The target is Protein yippee-like, from Eumetazoa.

Target sequence: MGRIFLDHIGGSRLFSCAACDTILTNRSELISTRFTGATGRAFLFNRVVNLSYRYDVQDRVMLTGRHMVRDVSCKNCDAKLGWIYEFATEDNQRYKEGRVILERALVTESDGIDEHMGDD

Starting binder, an 85-residue minibinder: SAEEVIDELFERFPGVDEEEFREFIRRVIREYRRRGREGGFEGFKRTFAEVQAESFQVSPSVAEELIRQAEDLIRKLFEEVEREQ

Structure prediction before any mutation:
């Protein structure tokens, strides 16, 4: 069985599921390395591929206000990886909507498959 | 130390950016001191909630709930701030 159902994302620096090495995103999608997650430090990404989104939306009260989130897992191995921000109550927090937290402990950074000029 | 408490407090609040959090804490400490340290710990908590509401435009009920959930660490921060005249 080929992997025609997994999305591909290029770049010079990749982030992968720590459990199964499925590629999830790259450095160009990275918004912040300095967020918190449920397990400690986390990354905030603009776009992540190869996720399964939990059906249930969760209401969470955070320092920056009330948010609605959905847990996300690796599409390939089902390991829980973080969450997606579905909705933020406060206008100054809406920049997070549609963006994904990946727990730092649950992803692996690696070099990309593309070492062409301009990718570094 | 105050830095250690701030690190623990940061990790207690999921979904927050570190630079945004540290700037928020600096504003809380600055404002508490500007108010002449009025009210001790209760004054510190009130200042914390007010700066939170201003910085993140959250309701007082959200601020109060979060302070209750992290009161142990907020108290430790207050104690460090009082030691660091």
């Amino acid at each position: 069985m080929g992997r025609i159902f997994l999305d591909h994302i290029g770049g010079s620096r990749l982030f992968s599921c720590a459990a199964c090495d499925t590629i999830l995103t790259n450095r160009s999608e990275l918004i912040s390395t300095r967020f918190t997650g449920a397990t400690g430090r986390a990354f905030l990404f603009n776009r992540v591929v190869n996720l399964s989104y939990r059906y249930d939306v969760q209401d969470r009260v955070m320092l920056t206000g009330r948010h609605m989130v959905r847990d996300v897992s690796c599409k390939n191995c089902d390991a829980k990886l973080g969450w997606i921000y579905e909705f933020a109550t406060e206008d100054n927090q809406r920049y997070k909507e549609g963006r994904v937290i990946l727990e730092r402990a649950l992803v692996t950074e690696s070099d990309g498959i593309d070492e062409h000029m301009g990718d570094d | 130390s105050a830095e250690e408490v701030i690190d623990e407090l940061f990790e207690r609040f999921p979904g927050v950016d570190e630079e945004e959090f540290r700037e928020f804490i600096r504003r809380v400490i600055r404002e508490y001191r500007r108010r002449g340290r009025e009210g001790g710990f209760e004054g510190f908590k009130r200042t914390f909630a007010e700066v939170q509401a201003e910085s993140f435009q959250v309701s007082p009920s959200v601020a109060e709930e979060l302070i209750r959930q992290a009161e142990d660490l907020i108290r430790k921060l207050f104690e460090e701030v009082e030691r660091e005249q």

Every structure and every change in binding described here is computed: it reflects how a structure prediction model judges each variant's interface, not a laboratory measurement.

The first variant carries two mutations in the starting design, Q52F in helix 3 and L66V in helix 4. In this parent, the side chain of Q52 hydrogen-bonds to the backbone of the target's L63 and also rests against that residue, while L66 packs against the target's V61, M62 and L63. The variant underperforms the parent in silico, so the starting design remains the parent. The model does not settle on a trustworthy placement for either new side chain, so no new contacts can be read. One likely factor is that phenylalanine cannot make the hydrogen bond that glutamine's side chain provides, though the pair was tested together and L66V may share the blame.

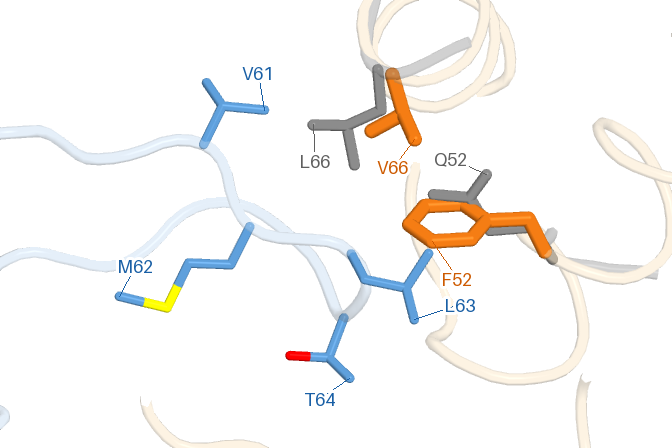
Q52F and L66V laid onto the parent's pose near the target's V61, M62, L63 and T64, with old side chains in gray, new ones in orange and target residues in blue. Each close-up shows one of several predicted models, with close polar atoms joined by dashes; some don't hold up in repeat predictions, and the text doesn't count them.

Next come F13Y and V16S, both in the loop between helices 1 and 2. In the parent, the backbone of F13 hydrogen-bonds to the target's T36 and its ring packs on L63. V16 is joined to T36 through its backbone. Predicted affinity decreases, and the parent stays as it was. The modelled interface is too uncertain to show what Y13 and S16 touch. Serine is smaller and more polar than valine, which may suit a site near L63 and T64 poorly, but the variant cannot separate that from the effect of F13Y.

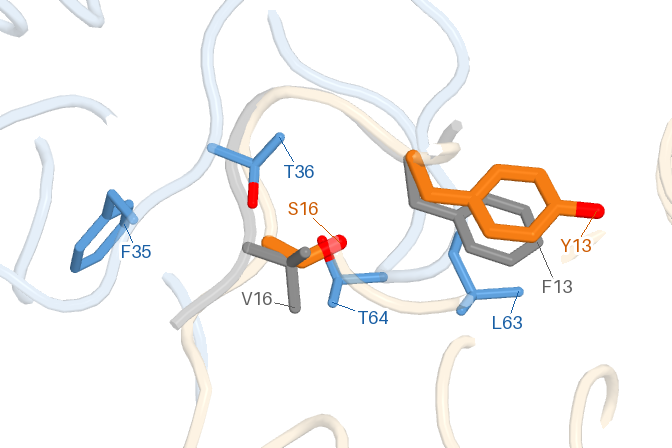
F13Y and V16S beside the target's F35, T36, L63 and T64.

A single mutation follows: E19D, near the start of helix 2. The parent's E19 forms a salt bridge with the target's R34. This variant outperforms the parent in silico and becomes the new parent. D19 keeps the salt bridge with R34, and the binder's E18 now forms one with R34 too. Elsewhere, V16 gains packing on the target's T64 and F48 on L63. Aspartate has the same negative charge as glutamate on a shorter side chain, so the gain probably comes from a slightly different fit around R34 rather than from any new chemistry.

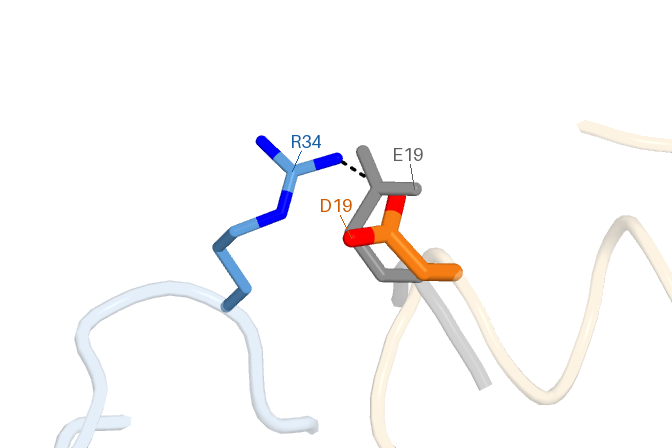
E19D facing the target's R34.

The next variant combines D17F, in the loop just before helix 2, with Q52Y in helix 3. D17 packs on the target's F35, and Q52 still has its hydrogen bond to the backbone of L63 along with its packing there. Predicted affinity drops sharply, and the E19D design stays the parent. No confident arrangement emerges for F17 or Y52. D17F removes a negative charge from a neighborhood that includes the target's R34, a plausible part of the loss, but Q52Y changes a second contact at the same time.

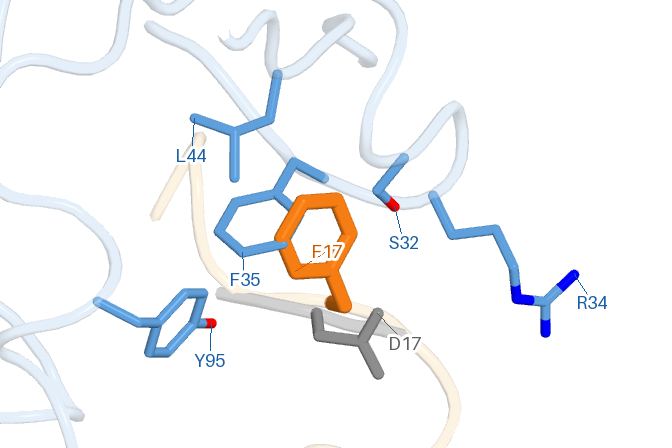
D17F laid onto the parent's pose, with the target's S32, R34, F35, L44 and Y95.

V62F is tested alone. V62 sits in helix 4, where it packs on the target's G65. The larger side chain underperforms in silico, and the parent is unchanged. F62 packs on the target's V61 instead, and the backbone of G15 gains a hydrogen bond to Y85. In exchange, F48 loses its packing on L63, V58 on E90, and E65 on V61. The added bulk probably disturbs the neighbors more than its own new contact repays.

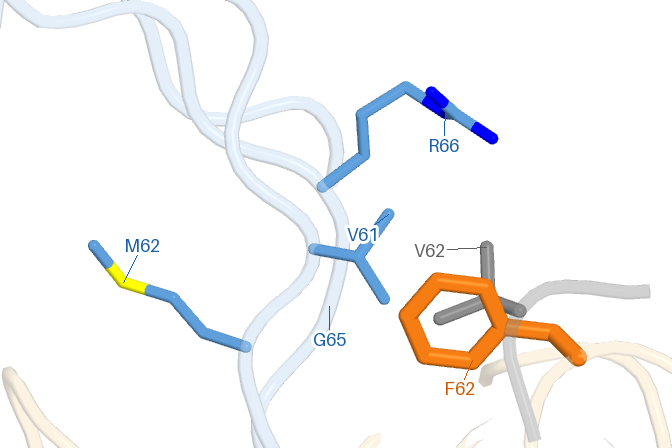
V62F near the target's V61, M62, G65 and R66.

Two mutations at the R41 side of the interface come next: F10Y in helix 1 and E18K in helix 2. F10 packs on the target's T36 and R41. E18 bonds backbone to backbone with R34, packs on it, and forms salt bridges with both R34 and R41. The predicted loss is large, and the parent is kept. The model gives no dependable view of the new contacts. E18K places a positive charge where a negative one had paired with two arginines, so repulsion is a likely contributor. What F10Y adds to the loss cannot be told.

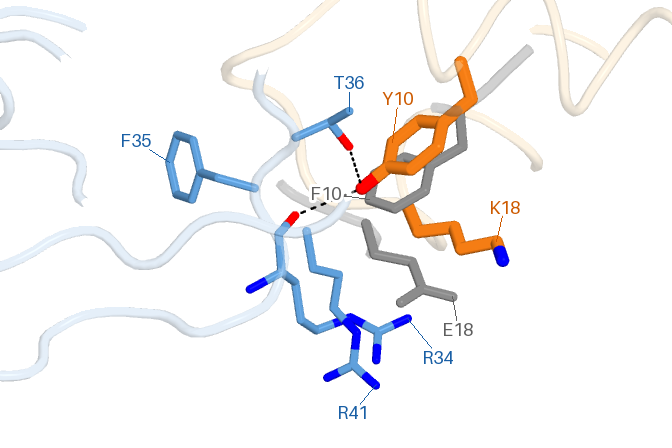
F10Y and E18K around the target's R34, F35, T36 and R41.

V16W changes one loop residue. In the parent, V16 holds T36 through backbone hydrogen bonds, and its side chain packs on the target's T64. The variant falls far behind the parent in silico and is not carried forward. Its interface cannot be placed with confidence. Because this mutation stands alone, the loss belongs to it, and tryptophan's much greater size is the likeliest reason.

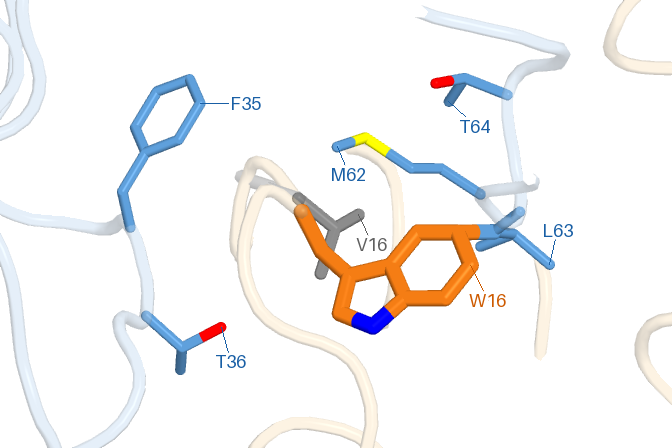
V16W against the target's F35, T36, M62, L63 and T64.

The next variant pairs F13Y with D17E, both in the same loop. F13 reaches T36 through a backbone hydrogen bond, and D17 packs on the target's F35. Predicted affinity increases, making this the new parent. Y13 keeps the backbone bond to T36 and packs on L63, while E17 still packs on F35. G15 gains a backbone hydrogen bond to Y85, V16 shifts its packing from T64 to L63, and Q57 now packs on E90, while V58 loses E90 and V62 loses G65. D17E preserves the negative charge, which is consistent with the result, but credit cannot be divided between the two mutations.

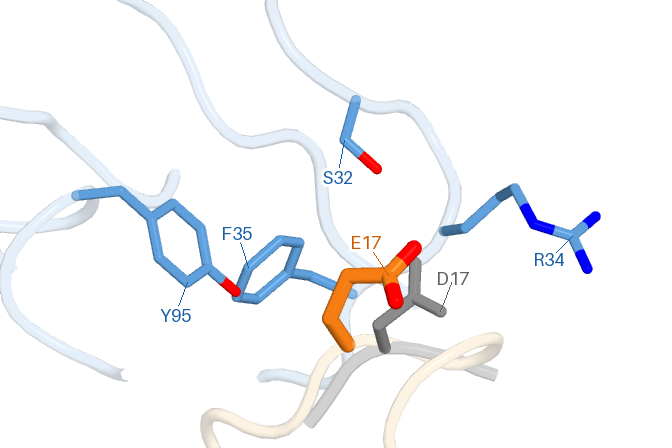
D17E near the target's S32, R34, F35 and Y95.

E11L in helix 1 is combined with E50R in helix 3. E11 forms a salt bridge with the target's R41, whereas E50 has no steady contact with the target. The variant outperforms its parent in silico and replaces it. L11 now packs on G40, R50 still touches nothing steadily, and V62 loses its packing on V61. The contacts do not fully explain a gain that comes with a lost salt bridge. One possibility is that E18, which also pairs with R41, makes the charge at position 11 less necessary.

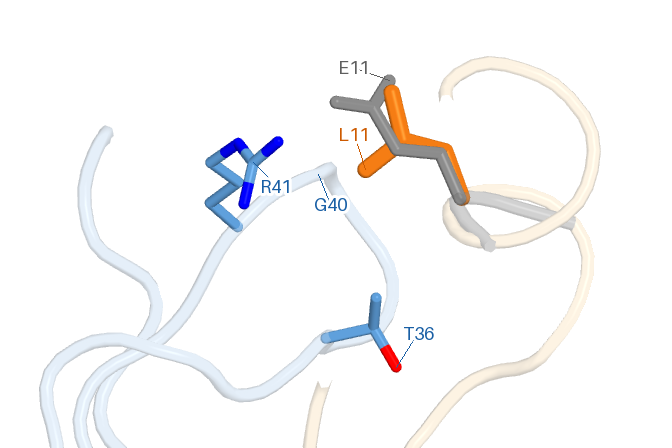
E11L beside the target's T36, G40 and R41.

V16Q, in the loop, now arrives with E20Y in helix 2. V16 has its backbone bonds to T36 and packs on L63; E20 hydrogen-bonds to the target's Q93. Predicted affinity falls steeply, and the parent stands. Yet Q16 retains every listed contact of V16, and Y20 packs on N92 and hydrogen-bonds to its backbone. P14 also gains packing on G37 and V62 on V61, while G15 loses its backbone bond to K96. These contacts do not account for so large a loss.

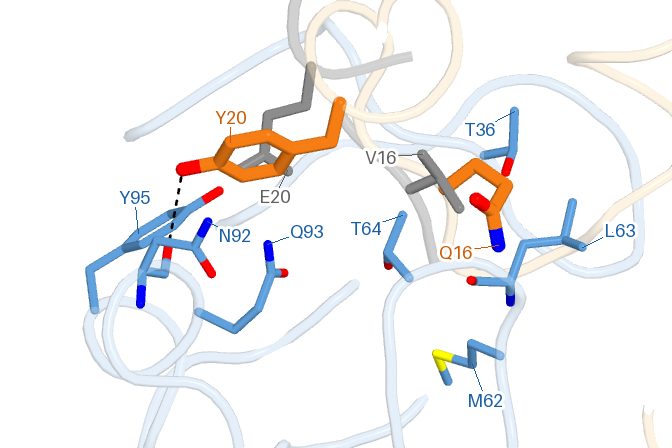
V16Q and E20Y with the target's T36, M62, L63, T64, N92, Q93 and Y95.

V16I tests the same loop position alone, starting from the same backbone bonds to T36 and packing on L63. Predicted affinity is essentially unchanged, so the parent is retained. I16 keeps the backbone bonds and packs on T64 instead of L63, and E17 gains a salt bridge with the target's R34. Isoleucine is only slightly larger than valine and just as nonpolar, which probably explains why it is tolerated.

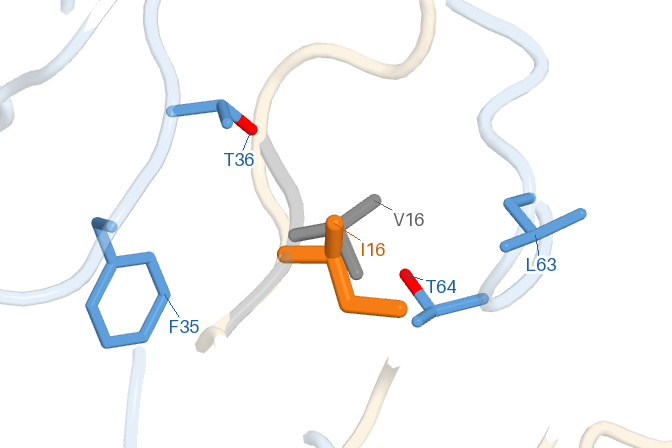
V16I near the target's F35, T36, L63 and T64.

F10Q in helix 1 and E17K in the loop are introduced together. F10 packs on the target's T36, and E17 packs on F35. The variant is far worse in silico, and the parent carries on. Neither new residue has a pose that can be relied on. Glutamine gives up an aromatic, nonpolar surface, and lysine brings positive charge near the target's R34; either could contribute, and the variant does not show which matters more.

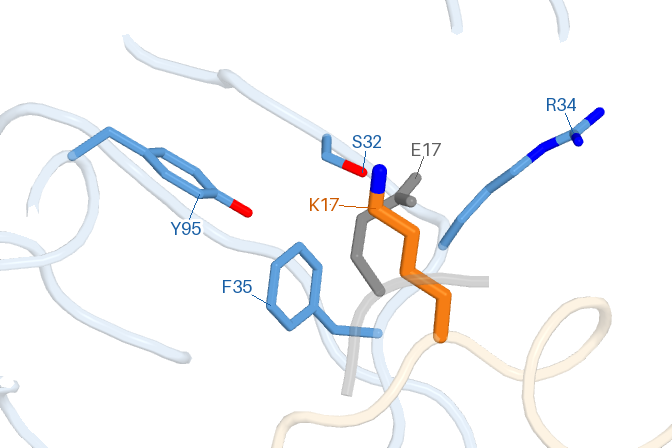
E17K near the target's S32, R34, F35 and Y95.

Three mutations come together next: D7E in helix 1, Y13L in the loop and L66I in helix 4. D7 has no steady target contact. Y13 has its backbone bond to T36 and packs on L63, and L66 now only grazes V61, M62 and L63. Predicted affinity increases, and the triple variant becomes the parent. E7 forms a salt bridge with the target's R41, L13 keeps only the backbone bond to T36, and I66 packs firmly on V61, M62 and L63. V62 and E65 also gain packing on V61, while F21 loses L63. The longer acidic side chain at position 7 may help by reaching R41, but the three mutations are not separated.

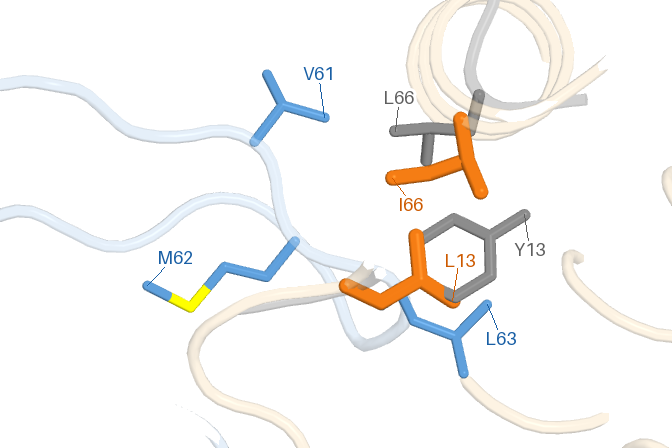
Y13L and L66I around the target's V61, M62 and L63.

Another pair is L11S in helix 1 with G15L in the loop. L11 packs on the target's G40. G15 is bound through its backbone to T36, Y85 and K96. Predicted affinity drops severely, and the parent is retained. No clear set of contacts can be read for S11 or L15. Leucine adds a side chain where glycine has none, so crowding at this closely held stretch of backbone is a reasonable suspicion, though L11S also removes nonpolar packing.

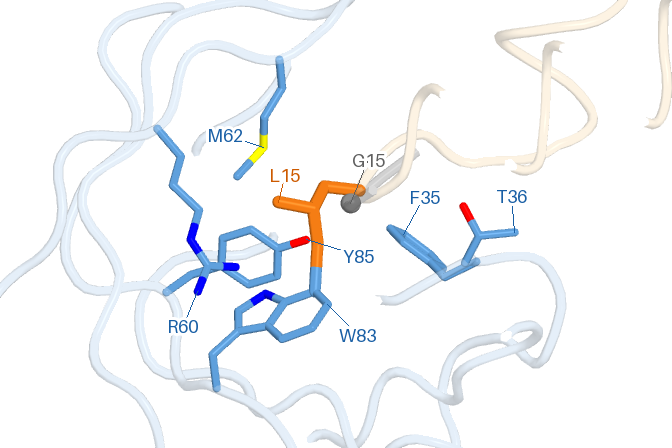
G15L with the target's F35, T36, R60, M62, W83 and Y85.

E20D in helix 2 is paired with V62A in helix 4. E20 hydrogen-bonds to Q93, and V62 packs on V61. The variant underperforms in silico, leaving the parent in place. D20 has no steady contact, and A62 keeps only a faint touch on V61. New packing by L13 on L63 and V58 on G65 does not make up the difference. Both replacements are shorter than the originals, which fits the lost contacts.

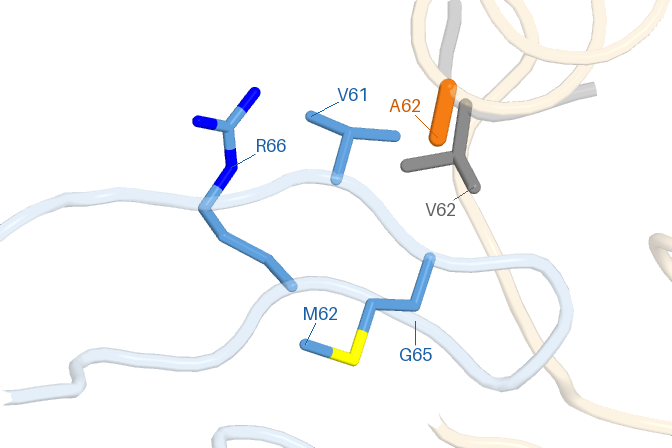
V62A near the target's V61, M62, G65 and R66.

The neighboring loop residues 16 and 17 change together in V16L and E17D. V16 has its backbone bonds to T36 and packing on L63; E17 packs on F35. Predicted affinity decreases sharply, and the parent is unchanged. L16 still packs on L63 but loses its bonds to T36. D17 keeps F35 and adds a hydrogen bond to S32. L13 and G15 each lose a backbone bond to T36, and E20 loses Q93, while F10 gains a backbone bond to T36, P14 packs on T36 and F21 packs on L63. The loop's weakened hold on T36 probably matters, but either mutation could be the cause.

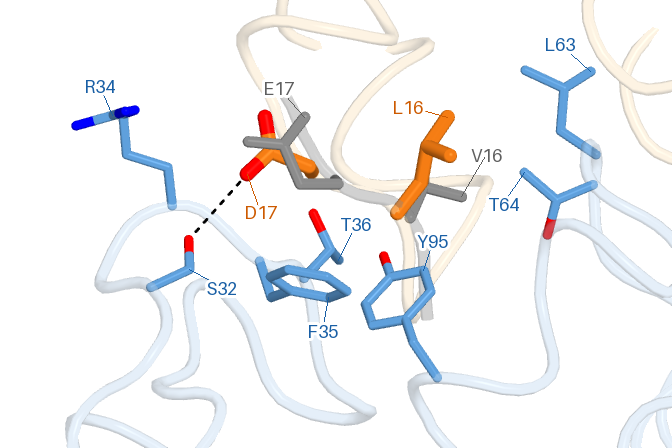
V16L and E17D among the target's S32, R34, F35, T36, L63, T64 and Y95.

E7Y in helix 1 comes with V16A in the loop. E7 forms a salt bridge with R41, and V16 again offers its backbone bonds to T36 and its packing on L63. In silico the variant falls behind, and the parent remains. Y7 hydrogen-bonds to R41 and packs on it, but A16 has only faint contact with R34, F35, L63 and T64. L13 loses its backbone bond to T36 and G15 its backbone-to-backbone one; F10 gains a backbone bond to T36 but shifts its packing from T36 to F35, and L13 packs on L63. Alanine's small side chain offers less to pack with, a likely part of the loss.

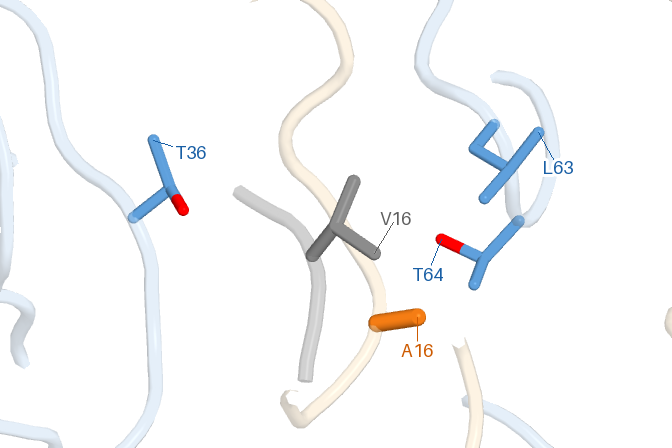
V16A near the target's T36, L63 and T64.

V16L returns with E20Y in helix 2 and F56W in helix 3. V16 and E20 have the contacts already described, to T36 and L63 and to Q93, while F56 packs on L63 and T64. The variant is far worse in silico, and the parent is not replaced. The model cannot place the three new side chains reliably. Tyrosine removes the negative charge at position 20 and tryptophan adds bulk at 56, but the loss cannot be assigned to any one of the three.

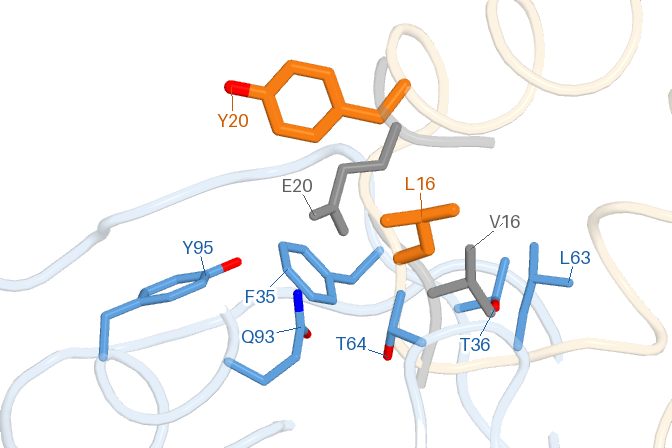
V16L and E20Y near the target's F35, T36, L63, T64, Q93 and Y95.

The best design overall is therefore the one established by D7E, Y13L and L66I. It differs from the starting design by D7E, E11L, F13L, D17E, E19D, E50R and L66I, and its predicted affinity is far higher.

Final binder: SAEEVIEELFLRLPGVEEDEFREFIRRVIREYRRRGREGGFEGFKRTFARVQAESFQVSPSVAEEIIRQAEDLIRKLFEEVEREQ

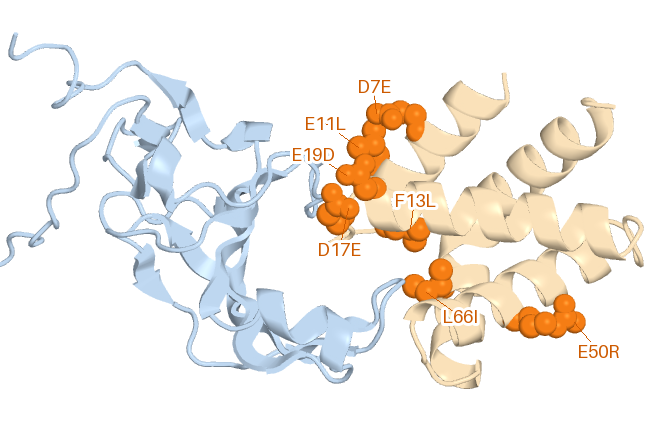
The whole final complex, with the target in pale blue, the binder in pale orange and the side chains that differ from the start as orange spheres.

Taken together, the predictions favor a binder that holds the target's T36 through the loop backbone at positions 13, 15 and 16. At 16, they favor a compact nonpolar side chain: valine and isoleucine score alike, and tryptophan alone is costly. Serine, glutamine, alanine and leucine also accompany losses there, but always beside other mutations. Glycine looks best left at 15, though its one replacement was paired. Position 13 is more forgiving, since phenylalanine, tyrosine and leucine all appear in designs that served as parents.

Around the target's R34 and R41, the predictions favor acidic side chains: glutamate at 7, 17 and 18, and aspartate at 19, the only one of these choices supported by a mutation tested alone. Positive charge at 17 or 18 is best avoided, although both lysines came with changes at F10. Position 11 is an exception to the acidic pattern, with leucine against G40 found in the better design.

Against V61, M62, L63 and T64, the favored side chains are mostly nonpolar: phenylalanine at 56, valine at 62 and isoleucine at 66. Phenylalanine at 62 is too much on its own evidence, and alanine may be too little. Q52 is the polar member of this patch, and both aromatic replacements accompany losses. Keeping F10 near T36 and R41, and E20 within reach of Q93, is also favored, with the caution that neither position was ever changed alone.